# An antibody Fv against a SPOR domain-containing protein, change by change

Our starting design was an antibody Fv, modelled along an exposed strand of a SPOR domain-containing protein from Arthrobacter virus Liebe. Every structure and outcome here was computed, and nothing was measured in the laboratory.

The target: MSRGRAYMKADDDLYRVVVSNPGGGSLILGPYASLGAARAQATRHGGYGYDVEVQVASPSWRPVPAPDPK

The starting design: VH: QVQLVQSGAEVRKPGASVTVSCKTSGYTITDYHMVWVRQAPGQGLEWMGVIKNKYGKTYFAQKFKGRVTLTRDTSTSTVFMELSSLRSDDTAIYYCARGHVIIITPDGAEYEGFWGQGTLVTVSS VL: DIVMTQSPLSLPVTPGEAASISCRSSQSVLFPDFMDMLDWYLQKPGQSPQLLIYLASNRFTGVPHRFSGSGSGTEFTLKISRVEAEDVGVYYCMQSLYYITFGQGTKVEIK

The two are predicted to dock like this:
């Protein structure tokens, strides 16, 4: 069964979850297309007394220059 | 690009204290944690503790609580580990390591981690 | 504390042979989303530790495919399909679910 990608509108905010364990490691989960999805993941990963933070990015899409022809 | 450069070897007598510094470059120190690990001669790796550099919160392995202090100086991008009441069995190589980051995306996983070169601390009469 | 127990502690091998190292944790290191918080490091003589495998089975960038990790929960295995001379050193498992603890290390050497 194939997994489809979530649809995103151009310039929609992106969300991610940062999980920090007390030993010094971190997990970064995402990105997610909605705050609700990110908050669900934050809740799911917060049950161990870890520091959990939801972060937001507001992208601005620009073209990448084509590689120079050889 | 990311570099962790530790201070040089130290010799101390039992009962003294030692401070090992870890100078960072190539990233913003407050964005990452700093972990300290030691290794006695011929022995395995031992986690000592962590400083979470954003606000300075610390956690320690139980055996080191009360003897180890971790601090940072964001203006010089340097983390310090002080071990007090030294004993001969504290002779070891001490490593700083930037707290590892595992990045989980729908397309897979990535890992980021960096270690200092190690600092030998010798405790002898 | 989560205690990590490795076996064997010493593993002499002939080049070209397979090697297998086991790591057992005193508690499950399984984190939500089926992530086992278990990494493998190699420390070559005179060097800082280097990562081989993270999250039980993910090979770190540049690590040869002869290294593979498997297992879940409390029991984990690192395999080297064909040991080479450059693989000599001490292998550590490390859990990062609750604080950080290392196994005792497995010294791999050429016999």
């Amino acid at each position: 069964m194939s997994r489809g990608r979530a649809y995103m509108k151009a310039d929609d905010d992106l969300y991610r979850v940062v999980v920090s364990n007390p030993g010094g490691g971190s997990l970064i989960l995402g990105p997610y297309a909605s705050l609700g999805a990110a908050r669900a993941q934050a809740t799911r990963h917060g049950g161990y007394g870890y520091d959990v933070e939801v972060q937001v990015a507001s992208p601005s899409w620009r073209p990448v220059p084509a590689p120079d022809p050889k | 690009q990311v570099q962790l450069v530790q201070s040089g070897a130290e010799v101390r007598k039992p009962g003294a204290s030692v401070t090992v510094s870890c100078k960072t470059s190539g990233y913003t120190i407050t964005d990452y944690h700093m972990v300290w690990v030691r290794q006695a001669p011929g022995q395995g790796l031992e986690w000592m503790g962590v400083i979470k550099n954003k606000y300075g919160k610390t956690y320690f392995a139980q055996k080191f609580k009360g003897r180890v202090t971790l601090t940072r100086d964001t203006s010089t991008s340097t983390v310090f580990m002080e071990l007090s009441s030294l004993r001969s069995d504290d002779t070891a190589i001490y490593y700083c390591a930037r707290g590892h980051v595992i990045i989980i995306t729908p397309d897979g996983a990535e890992y980021e981690g960096f270690w200092g070169q190690g600092t030998l601390v010798t405790v002898s009469s | 504390d989560i205690v990590m127990t490795q076996s064997p502690l010493s593993l002499p091998v002939t080049p070209g042979e397979a090697a297998s190292i086991s790591c057992r944790s005193s508690q499950s290191v399984l984190f939500p989303d089926f992530m086992d918080m278990l990494d493998w490091y190699l420390q070559k003589p005179g060097q800082s530790p280097q990562l081989l495998i993270y999250l039980a089975s993910n090979r770190f960038t540049g690590v040869p495919h002869r290294f593979s990790g498997s297992g879940s929960g409390t029991e984990f295995t690192l395999k080297i399909s064909r040991v080479e001379a450059e693989d000599v050193g001490v292998y550590y498992c490390m859990q990062s679910l609750y604080y950080i603890t290392f196994g005792q290390g497995t010294k791999v050497e050429i016999k």

Numbering runs sequentially along each chain, and antibody residues are labelled heavy or light.

Heavy CDR-H3 paired backbone to backbone with target S26, I28 and G30. The target's turn, P22 through G24, nestled between the two chains, while light CDR-L1 covered target L27, R44, H45 and Y50. Each variant was compared with the parent sequence, meaning the best design up to that point.

## 1. CDR-H3 and two light loops

We began with heavy I104->S + light L30->R + light L97->W. Heavy I104 had paired with the backbone of target I28 and G30 and rested against L29. Light L97 had made a backbone hydrogen bond to target Y50, and light L30 had no consistent partner.

The variant came out behind in the prediction, with no reliable placement on the target. Serine may have provided too little nonpolar surface for target L29, though any of the three changes could have been responsible.

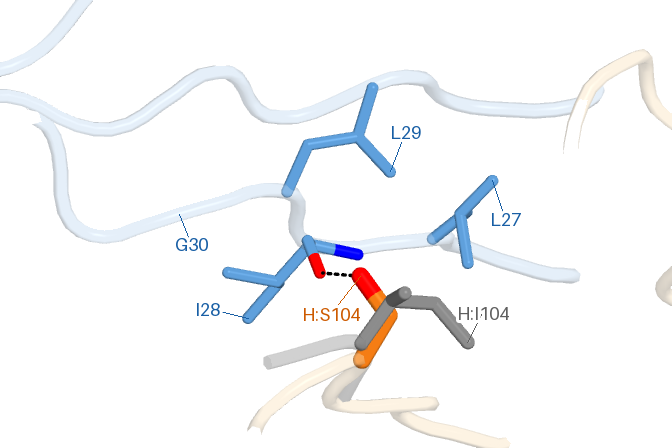
Heavy I104->S beside target L27 through G30, with the old side chain gray, the new one orange and the target blue. Each close-up shows one of several predicted models, with close polar atoms joined by dashes; only those that persist from model to model count as bonds in the text.

## 2. CDR-H3 and CDR-L1

Next came heavy I102->S + light P32->S. Heavy I102 had joined the backbone pairing at target S26 and I28 and lain against L27, while light P32 had touched target H45.

Computed binding went down, and the arrangement of the complex became uncertain. Two small polar side chains plausibly left those target surfaces poorly covered.

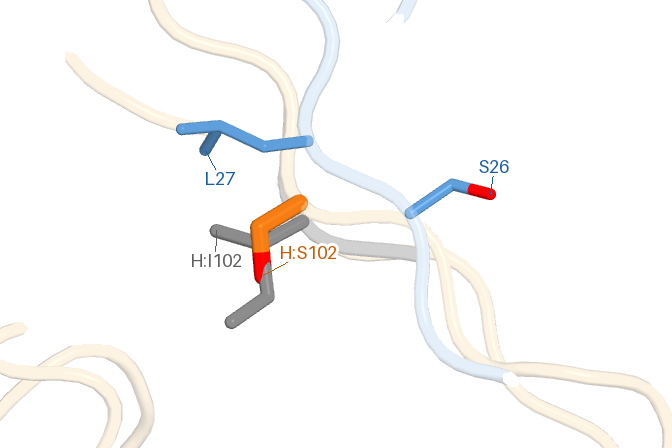
Heavy I102->S with target S26 and L27.

## 3. Both third loops

In heavy G99->Y + light L97->F, the glycine had only grazed target G24, and the leucine's backbone had bonded to target Y50.

This variant was predicted to bind worse and yielded no dependable structure. A tyrosine might have crowded the target's turn, but its effect could not be separated from the phenylalanine's.

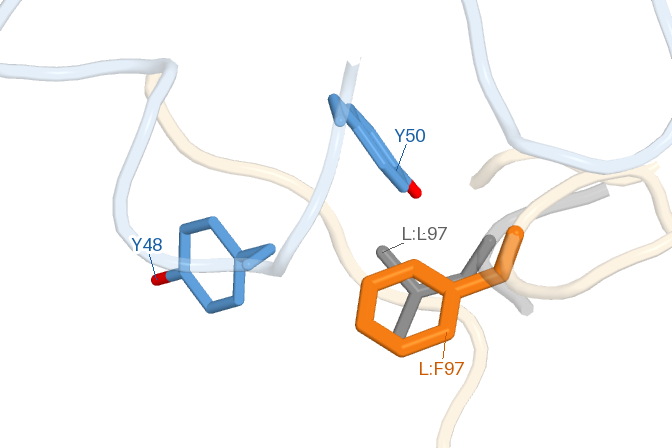
Light L97->F near target Y48 and Y50.

## 4. CDR-H2 and CDR-L1

Heavy Y59->M + light P32->F replaced residues that had rested on target P22 and H45, respectively.

The prediction was essentially level, so the parent sequence stayed. The methionine hardly reached target P22, whereas the phenylalanine met both H45 and Y48, perhaps offsetting that loss. Elsewhere, heavy K54 gained a salt bridge to target E53, and light D33 stopped packing against target R44.

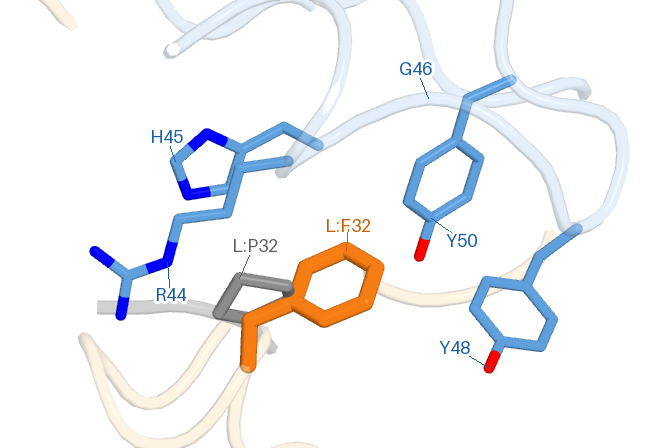
Light P32->F among target R44, H45, Y48 and Y50.

## 5. CDR-L3

Light Y98->R exchanged a ring that had lain against target P22 for a flexible, positively charged side chain.

Computed binding hardly moved, and the change was set aside. The arginine merely brushed target Y48, suggesting that the ring's contact was dispensable. The same shifts at heavy K54 and light D33 reappeared, so they were not specific to one change.

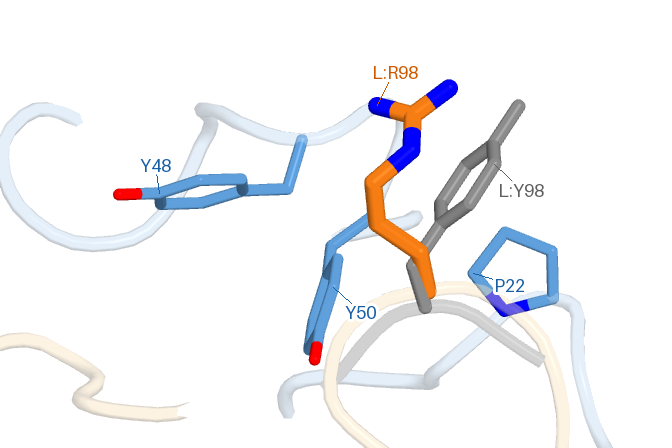
Light Y98->R near target P22, Y48 and Y50.

## 6. Neighbours in CDR-L1

Then came light L30->M + light F31->Y. The leucine had no regular contact, while the phenylalanine had sat among target V19, L27, H45 and Y50.

The modelled interaction got stronger, and this became the parent sequence. The tyrosine lost target V19 but kept the other contacts and hydrogen-bonded to H45. A ring with a polar tip may have suited this partly polar patch, although the methionine, still without a partner, could have contributed indirectly. The shifts at heavy K54 and light D33 came along too.

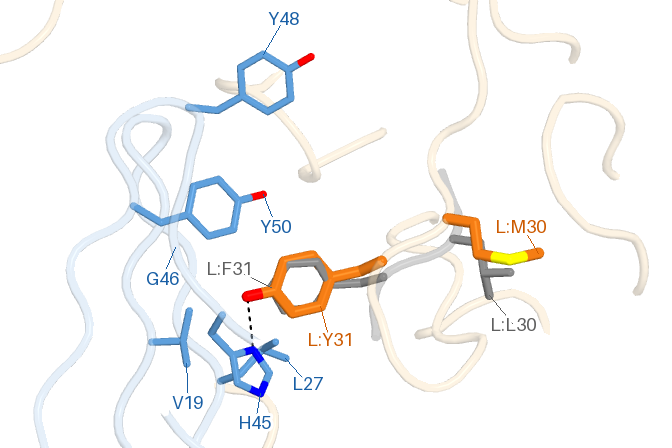
Light L30->M + light F31->Y with target V19, L27, H45, Y48 and Y50.

## 7. Moving a negative charge

Heavy G99->D + light D33->N altered the glycine bordering target G24 and the aspartate that had formed a salt bridge with target R44.

The pair was expected to hurt, and no trustworthy binding geometry emerged. Asparagine could not preserve the charge pairing, and the heavy chain may again have lacked room for a side chain. Either would have been a plausible cause.

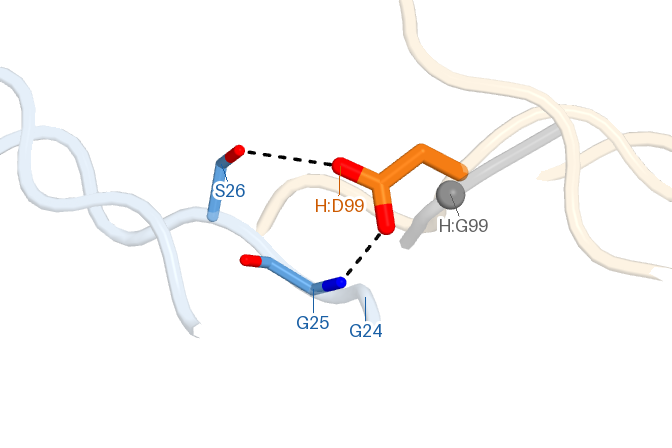
Heavy G99->D beside target G24, G25 and S26.

## 8. Three separate sites

The next variant was heavy K54->E + heavy I103->P + light Y98->F. Heavy K54 had paired with target E53, heavy I103 had touched target I28, and light Y98 had contacted target P22 and Y48.

Computed binding fell sharply, leaving the Fv's position unresolved. Glutamate would be expected to repel target E53, and proline could have distorted the CDR-H3 strand. Both seemed likelier causes than the lost hydroxyl, though none was tested alone.

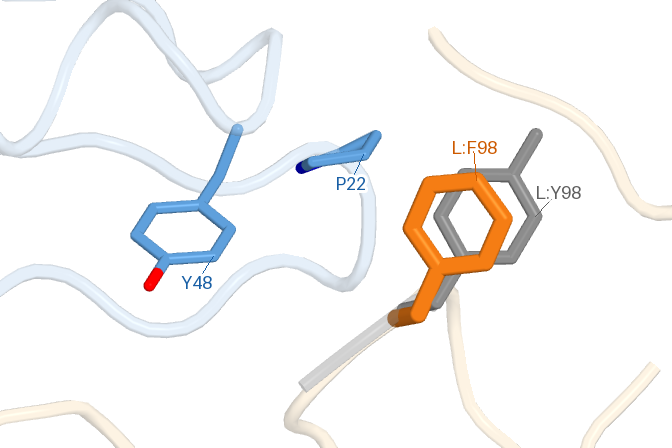
Light Y98->F with target P22 and Y48.

## 9. Beneath the target's turn

Heavy V35->Q changed a single residue, a valine that had sat against target G24.

The modelled interaction got weaker, and the complex could not be placed with confidence. Glutamine was probably too long and polar for a snug site against glycine.

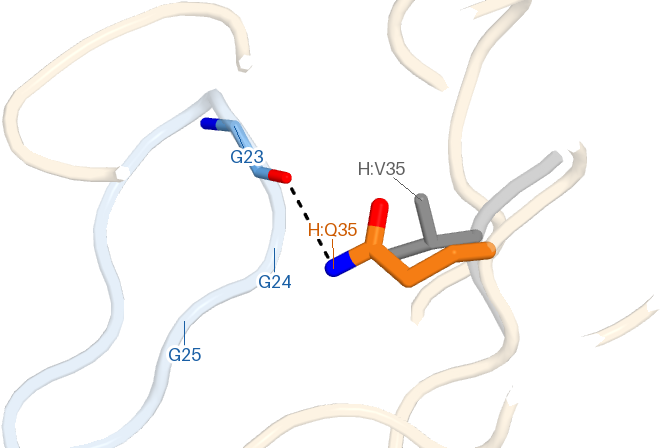
Heavy V35->Q next to target G23, G24 and G25.

## 10. The middle of CDR-H3

Heavy I103->Y put an aromatic ring where isoleucine had leaned on target I28.

It came out ahead in the prediction and was carried forward. Target I28 remained the partner, so no new contact explained the gain, but the broader ring may have covered it more fully.

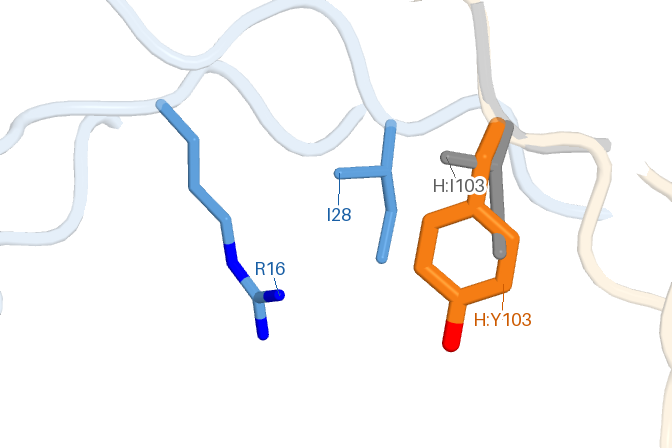
Heavy I103->Y with target R16 and I28.

## 11. CDR-H2 and CDR-H3

Here we had heavy K52->F + heavy Y55->G + heavy V101->I. The lysine had hydrogen-bonded to the backbone of target N21, the valine had touched target I28, and the tyrosine had no lasting contact.

Computed binding went up, and all three changes entered the parent sequence. The phenylalanine settled against target S20 and P22, the isoleucine stayed on I28, and the glycine remained unengaged. Heavy H33 also gained packing against target S20, light Y31 reached target Y48, and the backbone of light Y99 bonded to target N21. A closer fit around the turn seemed likely, with the credit shared.

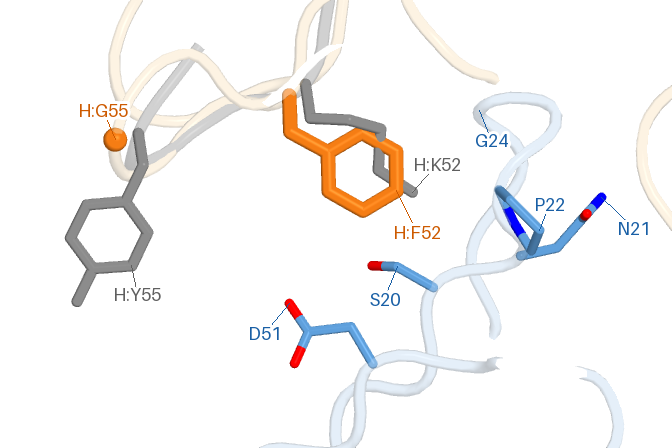
Heavy K52->F + heavy Y55->G near target S20, N21, P22 and D51.

## 12. Both first loops and CDR-H2

Heavy H33->Y + heavy K54->H + light M37->P followed. Heavy H33 had hydrogen-bonded to target S20 and S26 and touched G24. Heavy K54 had paired with target E53, and light M37 had covered target L27.

The variant was predicted to bind much worse. The tyrosine kept only target G24, and the other two new residues had no stable partners. Heavy W47 and V50 also lost contacts with target G23 and G24, respectively, suggesting that the turn had been unseated.

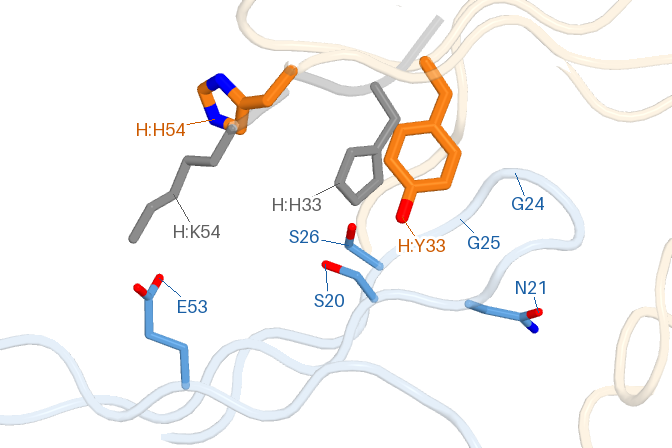
Heavy H33->Y + heavy K54->H with target S20, G24, S26 and E53.

## 13. Around target L27

In heavy I102->F + light Y31->N, both original residues had touched target L27. The isoleucine had also joined the backbone pairing, and the tyrosine had contacted target H45, Y48 and Y50.

The prediction showed no real difference, and neither change was kept. The phenylalanine preserved the isoleucine's contacts, while the asparagine only skimmed target L27 and H45. Light P32 gained contacts with target R44 and H45, which may have compensated.

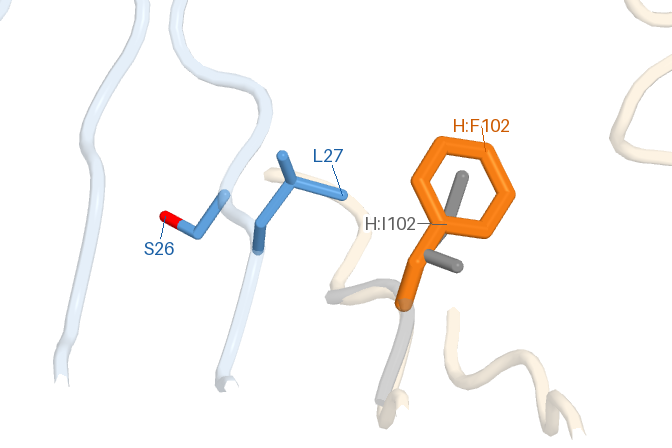
Heavy I102->F beside target S26 and L27.

## 14. Along CDR-L1

Light P32->L + light F34->G replaced a proline that by then lay against target Y48 and a phenylalanine without a consistent partner.

The pair was expected to help and gave a new parent sequence. The leucine rested on target R44 and H45, the glycine made no regular contact, and light M35 now reached target L27. Removing proline and adding glycine may together have freed the loop to fit better.

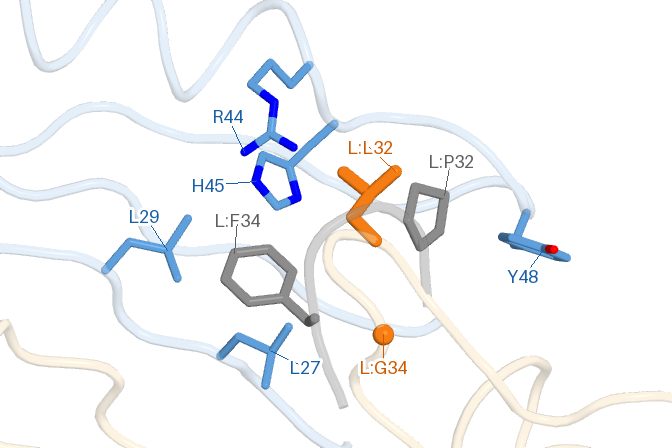
Light P32->L + light F34->G with target L27, R44, H45 and Y48.

## 15. Beside target P22

Heavy Y59->L substituted a branched side chain for the ring lying against target P22.

This variant came out far behind in the prediction. The leucine still touched target P22. Heavy H33 lost its hydrogen bond to target S26, while the backbone of light S96 gained one to target Y50. These contacts did not explain so large a drop, especially as methionine had been tolerated here in variant 4, alongside another change.

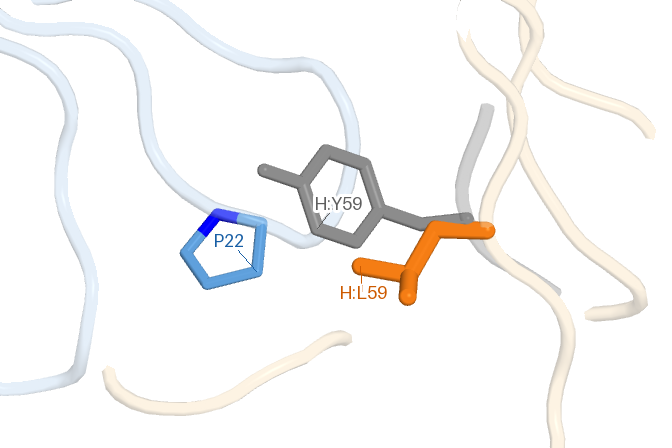
Heavy Y59->L against target P22.

## 16. Toward the tip of CDR-H3

Heavy Y103->F + heavy P106->V changed the tyrosine on target I28 and a proline that had scarcely touched target G30.

Computed binding held about steady, leaving the parent sequence in place. The phenylalanine stayed on target I28, and the valine found no lasting partner. The ring therefore seemed to matter more than its hydroxyl.

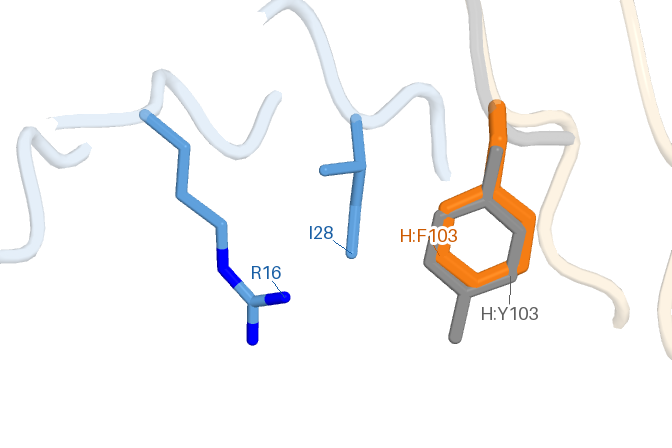
Heavy Y103->F near target R16 and I28.

## 17. CDR-H3 and CDR-L3

In heavy I102->L + light L97->H, the isoleucine had paired with the target strand and covered L27. The leucine had touched target Y48 and made a backbone bond to Y50.

The modelled interaction got weaker, so the variant was dropped. Heavy L102 retained the old contacts. Light H97 kept the bond but lost target Y48, and light Y99 lost its bond to target N21. That pointed toward the light chain, without isolating the cause.

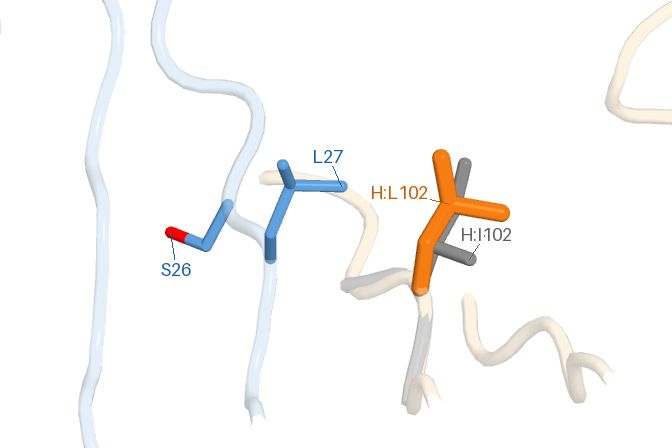
Heavy I102->L with target S26 and L27.

## What this target wants from a binder

The best design was variant 14, which had a confidently modelled interface and was predicted to bind far better than the start. It carried heavy K52->F + Y55->G + V101->I + I103->Y and light L30->M + F31->Y + P32->L + F34->G.

Its sequence: VH: QVQLVQSGAEVRKPGASVTVSCKTSGYTITDYHMVWVRQAPGQGLEWMGVIFNKGGKTYFAQKFKGRVTLTRDTSTSTVFMELSSLRSDDTAIYYCARGHIIYITPDGAEYEGFWGQGTLVTVSS VL: DIVMTQSPLSLPVTPGEAASISCRSSQSVMYLDGMDMLDWYLQKPGQSPQLLIYLASNRFTGVPHRFSGSGSGTEFTLKISRVEAEDVGVYYCMQSLYYITFGQGTKVEIK

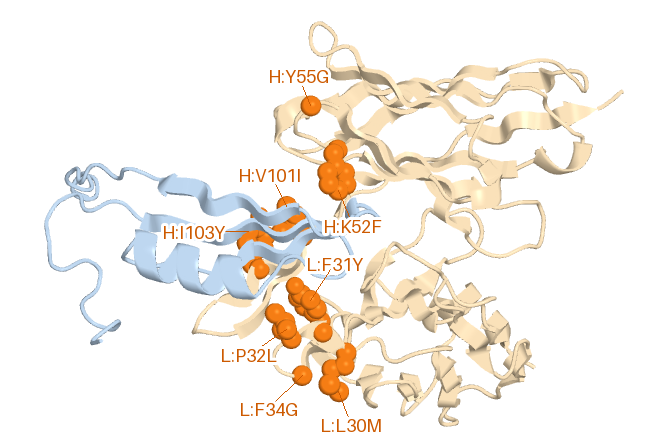
The final complex, with the target pale blue, the binder pale orange and side chains differing from the start as orange spheres.

The predictions favored a CDR-H3 strand paired with target S26 through G30, with hydrophobic side chains at heavy 101, 102 and 104 and an aromatic ring at heavy 103. Around the target's turn, they favored compact heavy V35, rings at heavy 52 and 59, and hydrogen bonds from heavy H33.

On the light chain, they favored Y31, though it was replaceable in one combination, nonpolar L32, M35 and M37, and leucine at 97. Opposite charges remained paired: heavy K54 with target E53, and light D33 with target R44.

The clearest changes to avoid, each predicted to hurt on its own, were heavy V35->Q and heavy Y59->L. Serine or proline in the CDR-H3 strand, a side chain at heavy 99, replacement of light L97 and disruption of either salt bridge were also disfavored, but only ever in combination with other changes.